A tryptophan, flanked by a tyrosine and a proline and close to a loop rich in acidic residues, marks this site on the growth factor receptor-bound protein 2-like protein of Lingula unguis. The design facing it is an 85-residue minibinder. All structures here are predicted, and each effect on binding is a judgement computed from the modelled interface, not a measurement.

Target sequence: MEAVAIHDVDATAEDELAFKKNDVLKILCMNEQYWYKAELNGKVGIVPSTSVEMRDYDWFFGPINREKAEEILLERKADGTYSQPDGAFLVRHDESSEGKFSVLVKLGESVQQFKVLSDNTGRYSIWGKKFNSLNQVLEHHRTTSASTTRTVLLKDMF

Starting binder: MTEEQRNFIRQIYEGLLELVRTGRPVRMRVRLNGLDYNAVIHLLRRGLDGSPRALLLMTNVRTGEVKGYFIDANRLEELVRRIEQ

Folding the sequences together gives this model.
Amino acid sequence: MEAVAIHDVDATAEDELAFKKNDVLKILCMNEQYWYKAELNGKVGIVPSTSVEMRDYDWFFGPINREKAEEILLERKADGTYSQPDGAFLVRHDESSEGKFSVLVKLGESVQQFKVLSDNTGRYSIWGKKFNSLNQVLEHHRTTSASTTRTVLLKDMF
Amino acid sequence: MTEEQRNFIRQIYEGLLELVRTGRPVRMRVRLNGLDYNAVIHLLRRGLDGSPRALLLMTNVRTGEVKGYFIDANRLEELVRRIEQ
């Protein structure tokens, strides 16, 4: 995930990031309501949520709960067919994963959840290869299964 | 250090202590270096040493420009002690 700084912030502690308006930060996780863990220019630290705007990604649904995510992915049209194809995904902030992101994917009549792992160097993965951005993880898993036990390829929601 | 700067530091320290006491954002008008700002102190957390910390947002009243500062109760207390000598 990427966010854009909407104003300058100075920092005075080792665990805080300083940044300038328009800096593009990697958001690694959302640990608390008002604080994000982020990376900028190789340094990892916390940033205030009120000083950044998340980039607008169609697949990012924020802190919605799993029940709501399932309603979205498993929505039916008036004729009883699903609105979304198998492999349709969204990303949410998963509070049960200590501020980490999760990818939820429609598979038939159910939804499977995959945790997004992040490390202290600003790298993301679901499994295997690590990438510099969450978008790169998602792009990778459009052609490489997100699951090791069944084939799960990510597709954009309609 | 000017008297305006000393008053600013005192106001910010008092605001942070109020945030600690109430848990609610503190809003005030402040003046610094001849300029007027709307200030907000919010997002209370504990620093690595356990000191209360928060975000201070300063909005220049004339230009609308915003700048944020992490502020710390222990550091502000030290500054207030120095300016009262």
């Amino acid at each position: 995930m990427e966010a854009v700084a909407i104003h300058d912030v100075d920092a005075t502690a080792e665990d805080e990031l300083a940044f300038k308006k328009n800096d593009v930060l990697k958001i690694l996780c959302m640990n608390e309501q008002y604080w994000y863990k982020a990376e900028l220019n190789g340094k990892v630290g916390i940033v205030p949520s009120t000083s950044v705007e998340m980039r607008d990604y169609d697949w990012f649904f924020g802190p919605i709960n799993r029940e709501k995510a399932e309603e979205i992915l498993l929505e039916r049209k008036a004729d009883g067919t699903y609105s979304q194809p198998d492999g349709a995904f969204l990303v949410r902030h998963d509070e049960s994963s200590e501020g980490k992101f999760s990818v939820l994917v429609k598979l038939g009549e159910s939804v499977q959840q995959f945790k997004v792992l992040s490390d202290n160097t600003g790298r993301y993965s679901i499994w295997g290869k690590k990438f510099n951005s969450l978008n790169q993880v998602l792009e990778h898993h459009r052609t490489t299964s997100a699951s090791t036990t069944r084939t799960v390829l990510l597709k954009d929601m309609f | 250090m000017t008297e305006e700067q000393r008053n600013f530091i005192r106001q910010i320290y008092e605001g942070l202590l109020e945030l600690v006491r109430t848990g609610r954002p503190v809003r005030m008008r402040v003046r610094l270096n001849g300029l007027d700002y709307n200030a907000v102190i919010h997002l209370l957390r504990r620093g690595l040493d356990g000191s209360p910390r928060a975000l201070l947002l300063m909005t220049n009243v004339r230009t609308g420009e915003v700048k944020g500062y992490f502020i710390d109760a222990n550091r502000l207390e030290e500054l207030v002690r120095r300016i009262e000598q």

## G to M at position 68

The binder's G68, in strand 4, makes backbone-to-backbone hydrogen bonds with target D8 and D10. With methionine there, predicted binding is far weaker, and the mutant cannot be placed reliably on the target. The paired backbones probably lie too close to admit a long side chain.

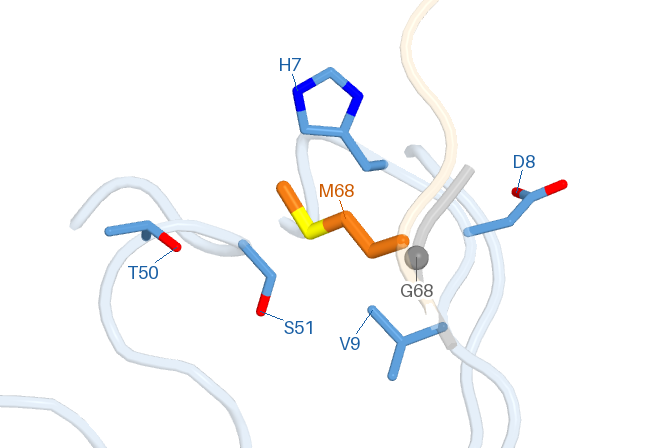
G to M at position 68, with the old residue in gray, the new side chain in orange and target H7, D8, V9, T50 and S51 in blue. Each close-up shows one of several predicted models, with close polar atoms joined by dashes; the discussion ignores those that don't recur across predictions.

## L to N at position 55

In binder strand 3, L55 rests against target P48. The asparagine mutant scores about level with the starting design, so leucine stays. N55 touches both P48 and W35 of the target. Elsewhere, binder R82 gains a salt bridge while R53 and K67 lose theirs, and the gains and losses may cancel.

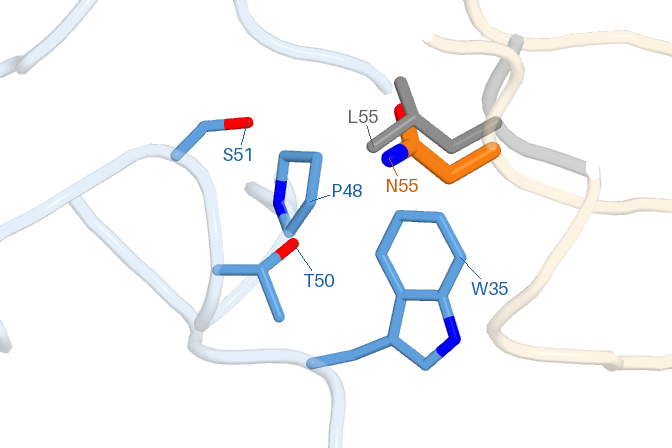
L to N at position 55, beside target W35, P48, T50 and S51.

## G to Y at position 68

Tyrosine now replaces the binder glycine that pairs with target D8 and D10. The modelled interface deteriorates sharply, and no dependable arrangement of the complex emerges. An aromatic ring seems to find no more room than methionine does.

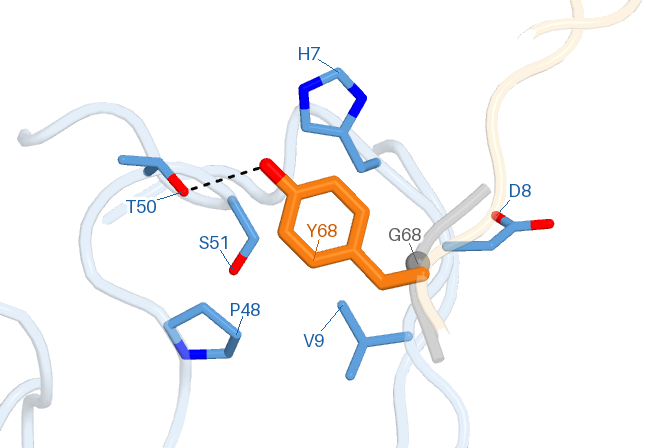
G to Y at position 68, among target H7, D8, V9, P48, T50 and S51.

## R to L at position 45

From strand 2, binder R45 forms salt bridges with target D15 and E16 and lies against W35 and I46. The predicted effect of leucine is strongly positive, and this mutant becomes the best design so far.

L45 keeps only the contact with target W35. Binder R53, already paired with target E16, takes over D15, while binder H42 reaches target T50 and binder F70 reaches target I46. The arginines at 45 and 53 may have been crowding the same acidic patch, which R53 can now engage more fully.

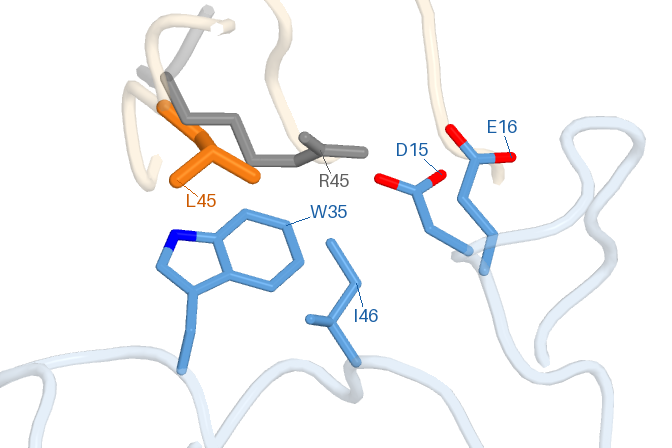
R to L at position 45, with target D15, E16, W35 and I46.

## H to L at position 42

Binder H42, also in strand 2, now leans on target T50. The leucine mutant scores below the best design so far and is dropped. L42 only grazes T50, and neighbouring binder L43 loses its packing and backbone hydrogen bond to target W35, while binder R46 gains a backbone bond there. This suggests that the mutation shifts the strand.

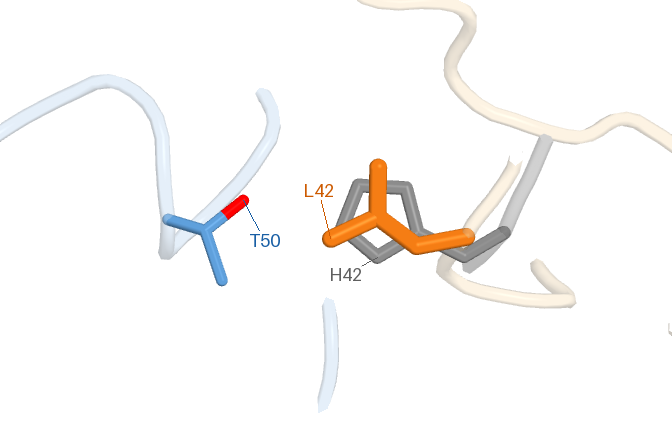
H to L at position 42, next to target T50.

## G to K at position 68

Lysine puts a positive charge where the binder's glycine bonds to the backbone of target D8 and D10. Predicted binding is much weaker, and the mutant's placement becomes uncertain. Any attraction to those aspartates apparently cannot offset the added bulk.

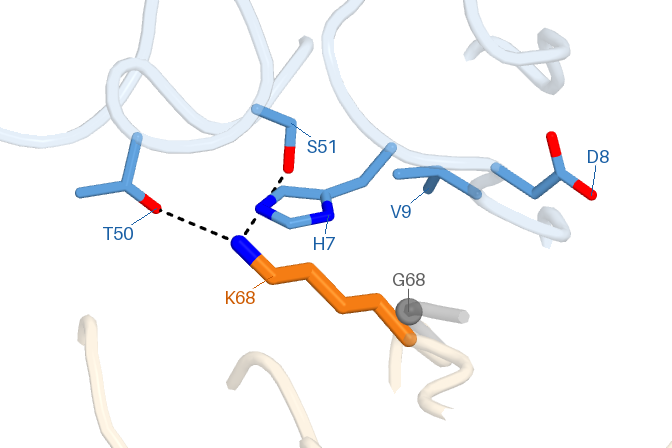
G to K at position 68, near target H7, D8, V9, T50 and S51.

## R to K at position 53

Binder R53, in strand 3, holds salt bridges to target D15 and E16. With lysine the modelled interface deteriorates, so arginine is retained. K53 keeps those bridges and packs against target E16 and I46, but binder L43 loses hold of target W35, and binder F70 of target A11. Charge alone seems insufficient: arginine's broad guanidinium group may offer a better geometry than lysine's amine.

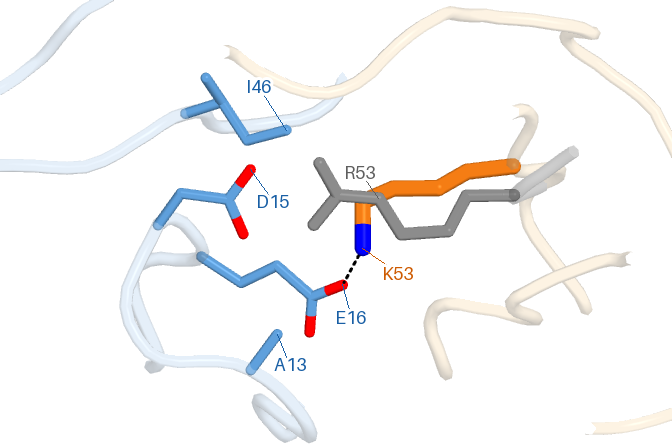
R to K at position 53, with target A13, D15, E16 and I46.

## G to M at position 68, with L45 present

Methionine again replaces the binder glycine paired with target D8 and D10, this time in the design carrying L45. The predicted effect is strongly negative, and again there is no reliable model of the complex. The mutation at 45 does not appear to relieve the crowding.

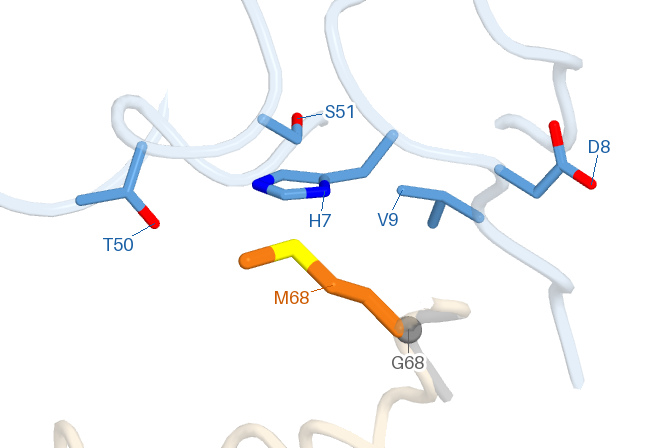
G to M at position 68, beside target H7, D8, V9, T50 and S51.

## R to F at position 75

From a binder loop, R75 makes a hydrogen bond to target T12 and a salt bridge to E16. The phenylalanine mutant scores far below the best design so far. F75 finds no lasting partner on the target, and binder L43 and F70 both lose contact with target W35. A likely cause is that the nonpolar ring supplies neither the charge nor the hydrogen-bond donors that suit this acidic loop.

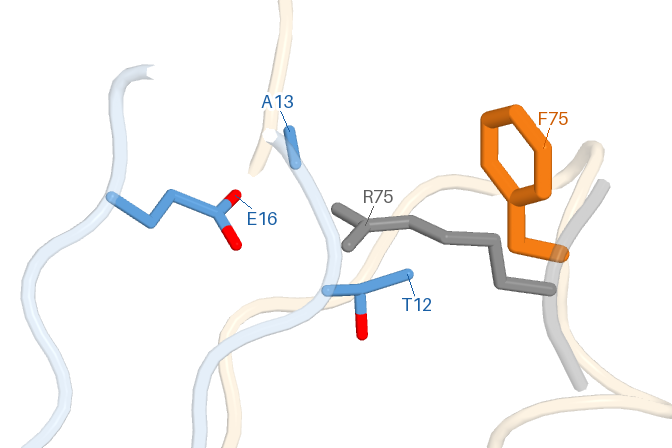
R to F at position 75, with target T12, A13 and E16.

## L to E at position 45

Binder L45 lies against target W35, and glutamate puts a carboxylate in its place. Predicted binding is stronger, and E45 is carried forward in the best design so far.

The glutamate itself hardly reaches W35. Binder H42 and L43 let go of target T50 and W35 respectively, while binder L44 settles on target Y34 and P48, and binder L57 on target H7. The benefit may come from this repacking, since the glutamate's own target contacts do not explain it.

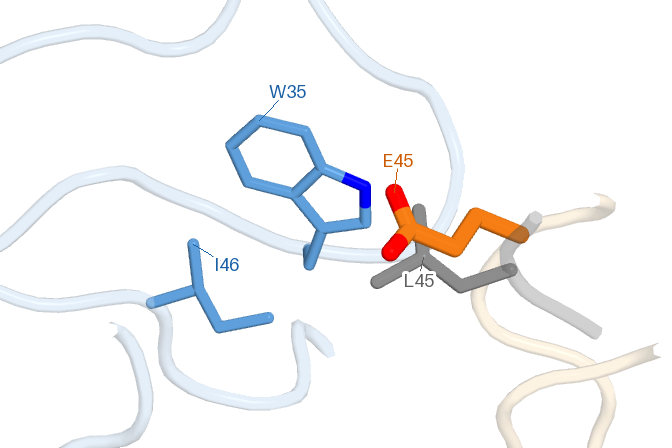
L to E at position 45, near target W35 and I46.

## H to L at position 42, with E45 present

In the design carrying E45, binder H42 has no persistent contact with the target. When it becomes leucine, the modelled interface deteriorates greatly, and the binder can no longer be positioned with confidence. Direct contacts do not account for this. Histidine may help set the conformation of strand 2, which would fit the earlier result at this position too.

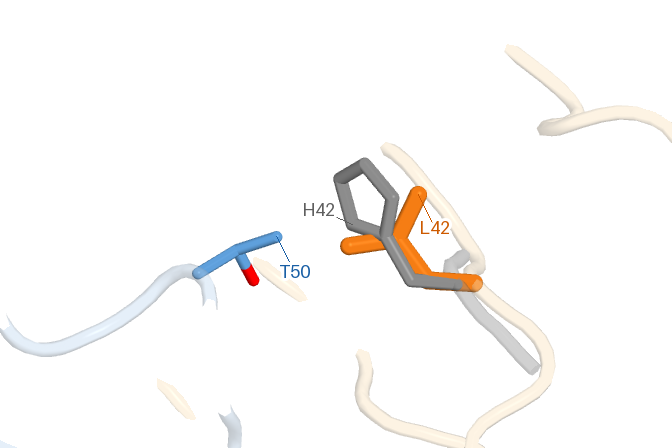
H to L at position 42, with the mutant laid onto the earlier design's pose beside target T50.

## L to M at position 16

Binder L16 sits in helix 1 and makes no stable contact with the target. The predicted effect of methionine is neutral, and leucine is kept. M16 does not engage the target either, so this exchange of similar hydrophobic residues probably leaves the interface undisturbed.

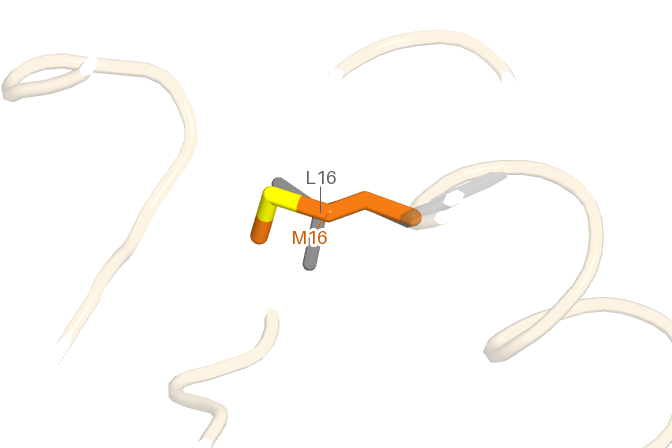
L to M at position 16, with no target residue near enough to be drawn.

## F to Y at position 70

In strand 4, binder F70 nestles among target V9, A11, E16, I46 and P48, and its backbone pairs with that of D10. Tyrosine leaves predicted binding essentially unchanged, so phenylalanine remains.

Y70 keeps the packing, extends it to target D10 and L17, and hydrogen-bonds to the backbone of target L17 and I46. The backbone pairing with D10 is no longer seen. That loss, or the cost of stripping water from a hydroxyl, may offset the new bonds.

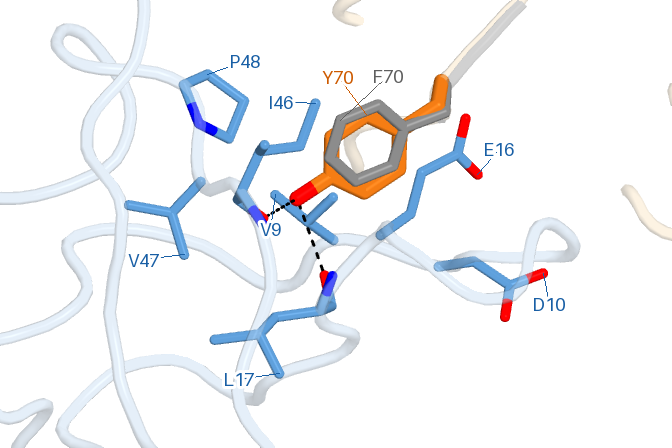
F to Y at position 70, with the old binder laid onto the new pose among target V9, D10, E16, L17, I46, V47 and P48.

## R to N at position 53

Binder R53 bridges to target D15 and E16 and now also lies against E16. With the shorter, neutral asparagine, the mutant scores far below the best design so far. N53 has no steady hold on the target, and binder R75 loses its bridge to E16 as well. R53 may therefore help keep the acidic loop within reach of R75.

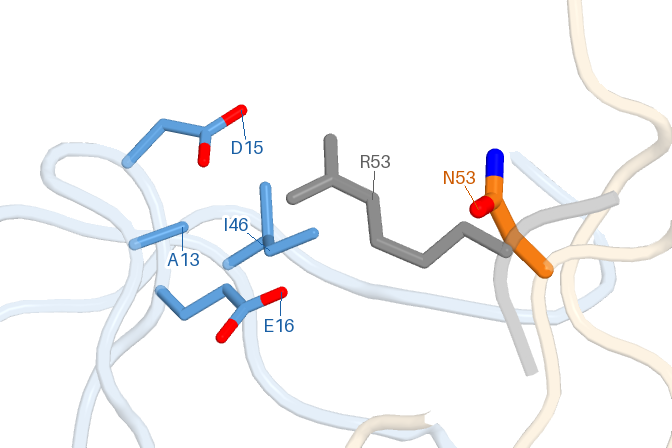
R to N at position 53, beside target A13, D15, E16 and I46.

## R to E at position 53

Glutamate reverses the charge of the binder residue paired with target D15 and E16. The predicted effect is strongly negative, and no trustworthy bound arrangement is found. Repulsion between carboxylates, added to the loss of the salt bridges, is the likely reason.

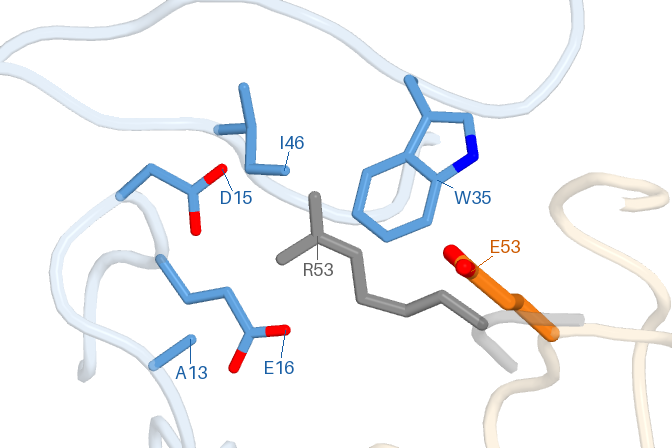
R to E at position 53, with target A13, D15, E16, W35 and I46.

## The final design and what the predictions favor

The best design overall differs from the start only by R to E at position 45, reached by way of leucine. It scores far above the starting design, and its interface is predicted with confidence.

Final binder: MTEEQRNFIRQIYEGLLELVRTGRPVRMRVRLNGLDYNAVIHLLERGLDGSPRALLLMTNVRTGEVKGYFIDANRLEELVRRIEQ

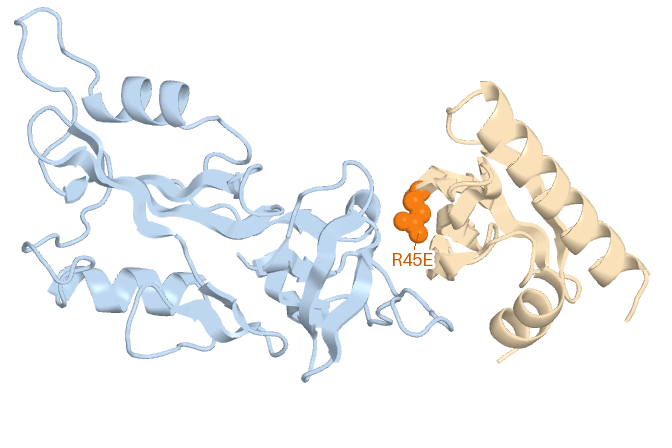
The whole final complex, with the target in pale blue, the binder in pale orange and the changed side chain, E45, as orange spheres.

The predictions favor a binder strand laid closely along the target's backbone at D8 and D10. Binder positions 68 and 70 carry this pairing. Position 68 calls for glycine among the residues tried, although small side chains remain untested. Position 70 suits an aromatic ring, phenylalanine or tyrosine, set among target V9, A11, I46 and P48.

They also favor arginine at binder positions 53 and 75, facing target D15, E16 and T12, and even lysine falls short at 53. In the final model, binder R82 adds a salt bridge to target D10, and binder leucines 44, 55 and 57 cover target Y34, P48 and H7. Asparagine is tolerated at 55 in the starting design. At binder position 45, glutamate is preferred to leucine and leucine to arginine, despite the salt bridges that arginine makes.

The changes to avoid in the binder, by these predictions, are bulk at 68, a neutral or acidic residue at 53, a nonpolar ring at 75, a return to arginine at 45, and leucine in place of H42, even when that histidine has no steady contact with the target.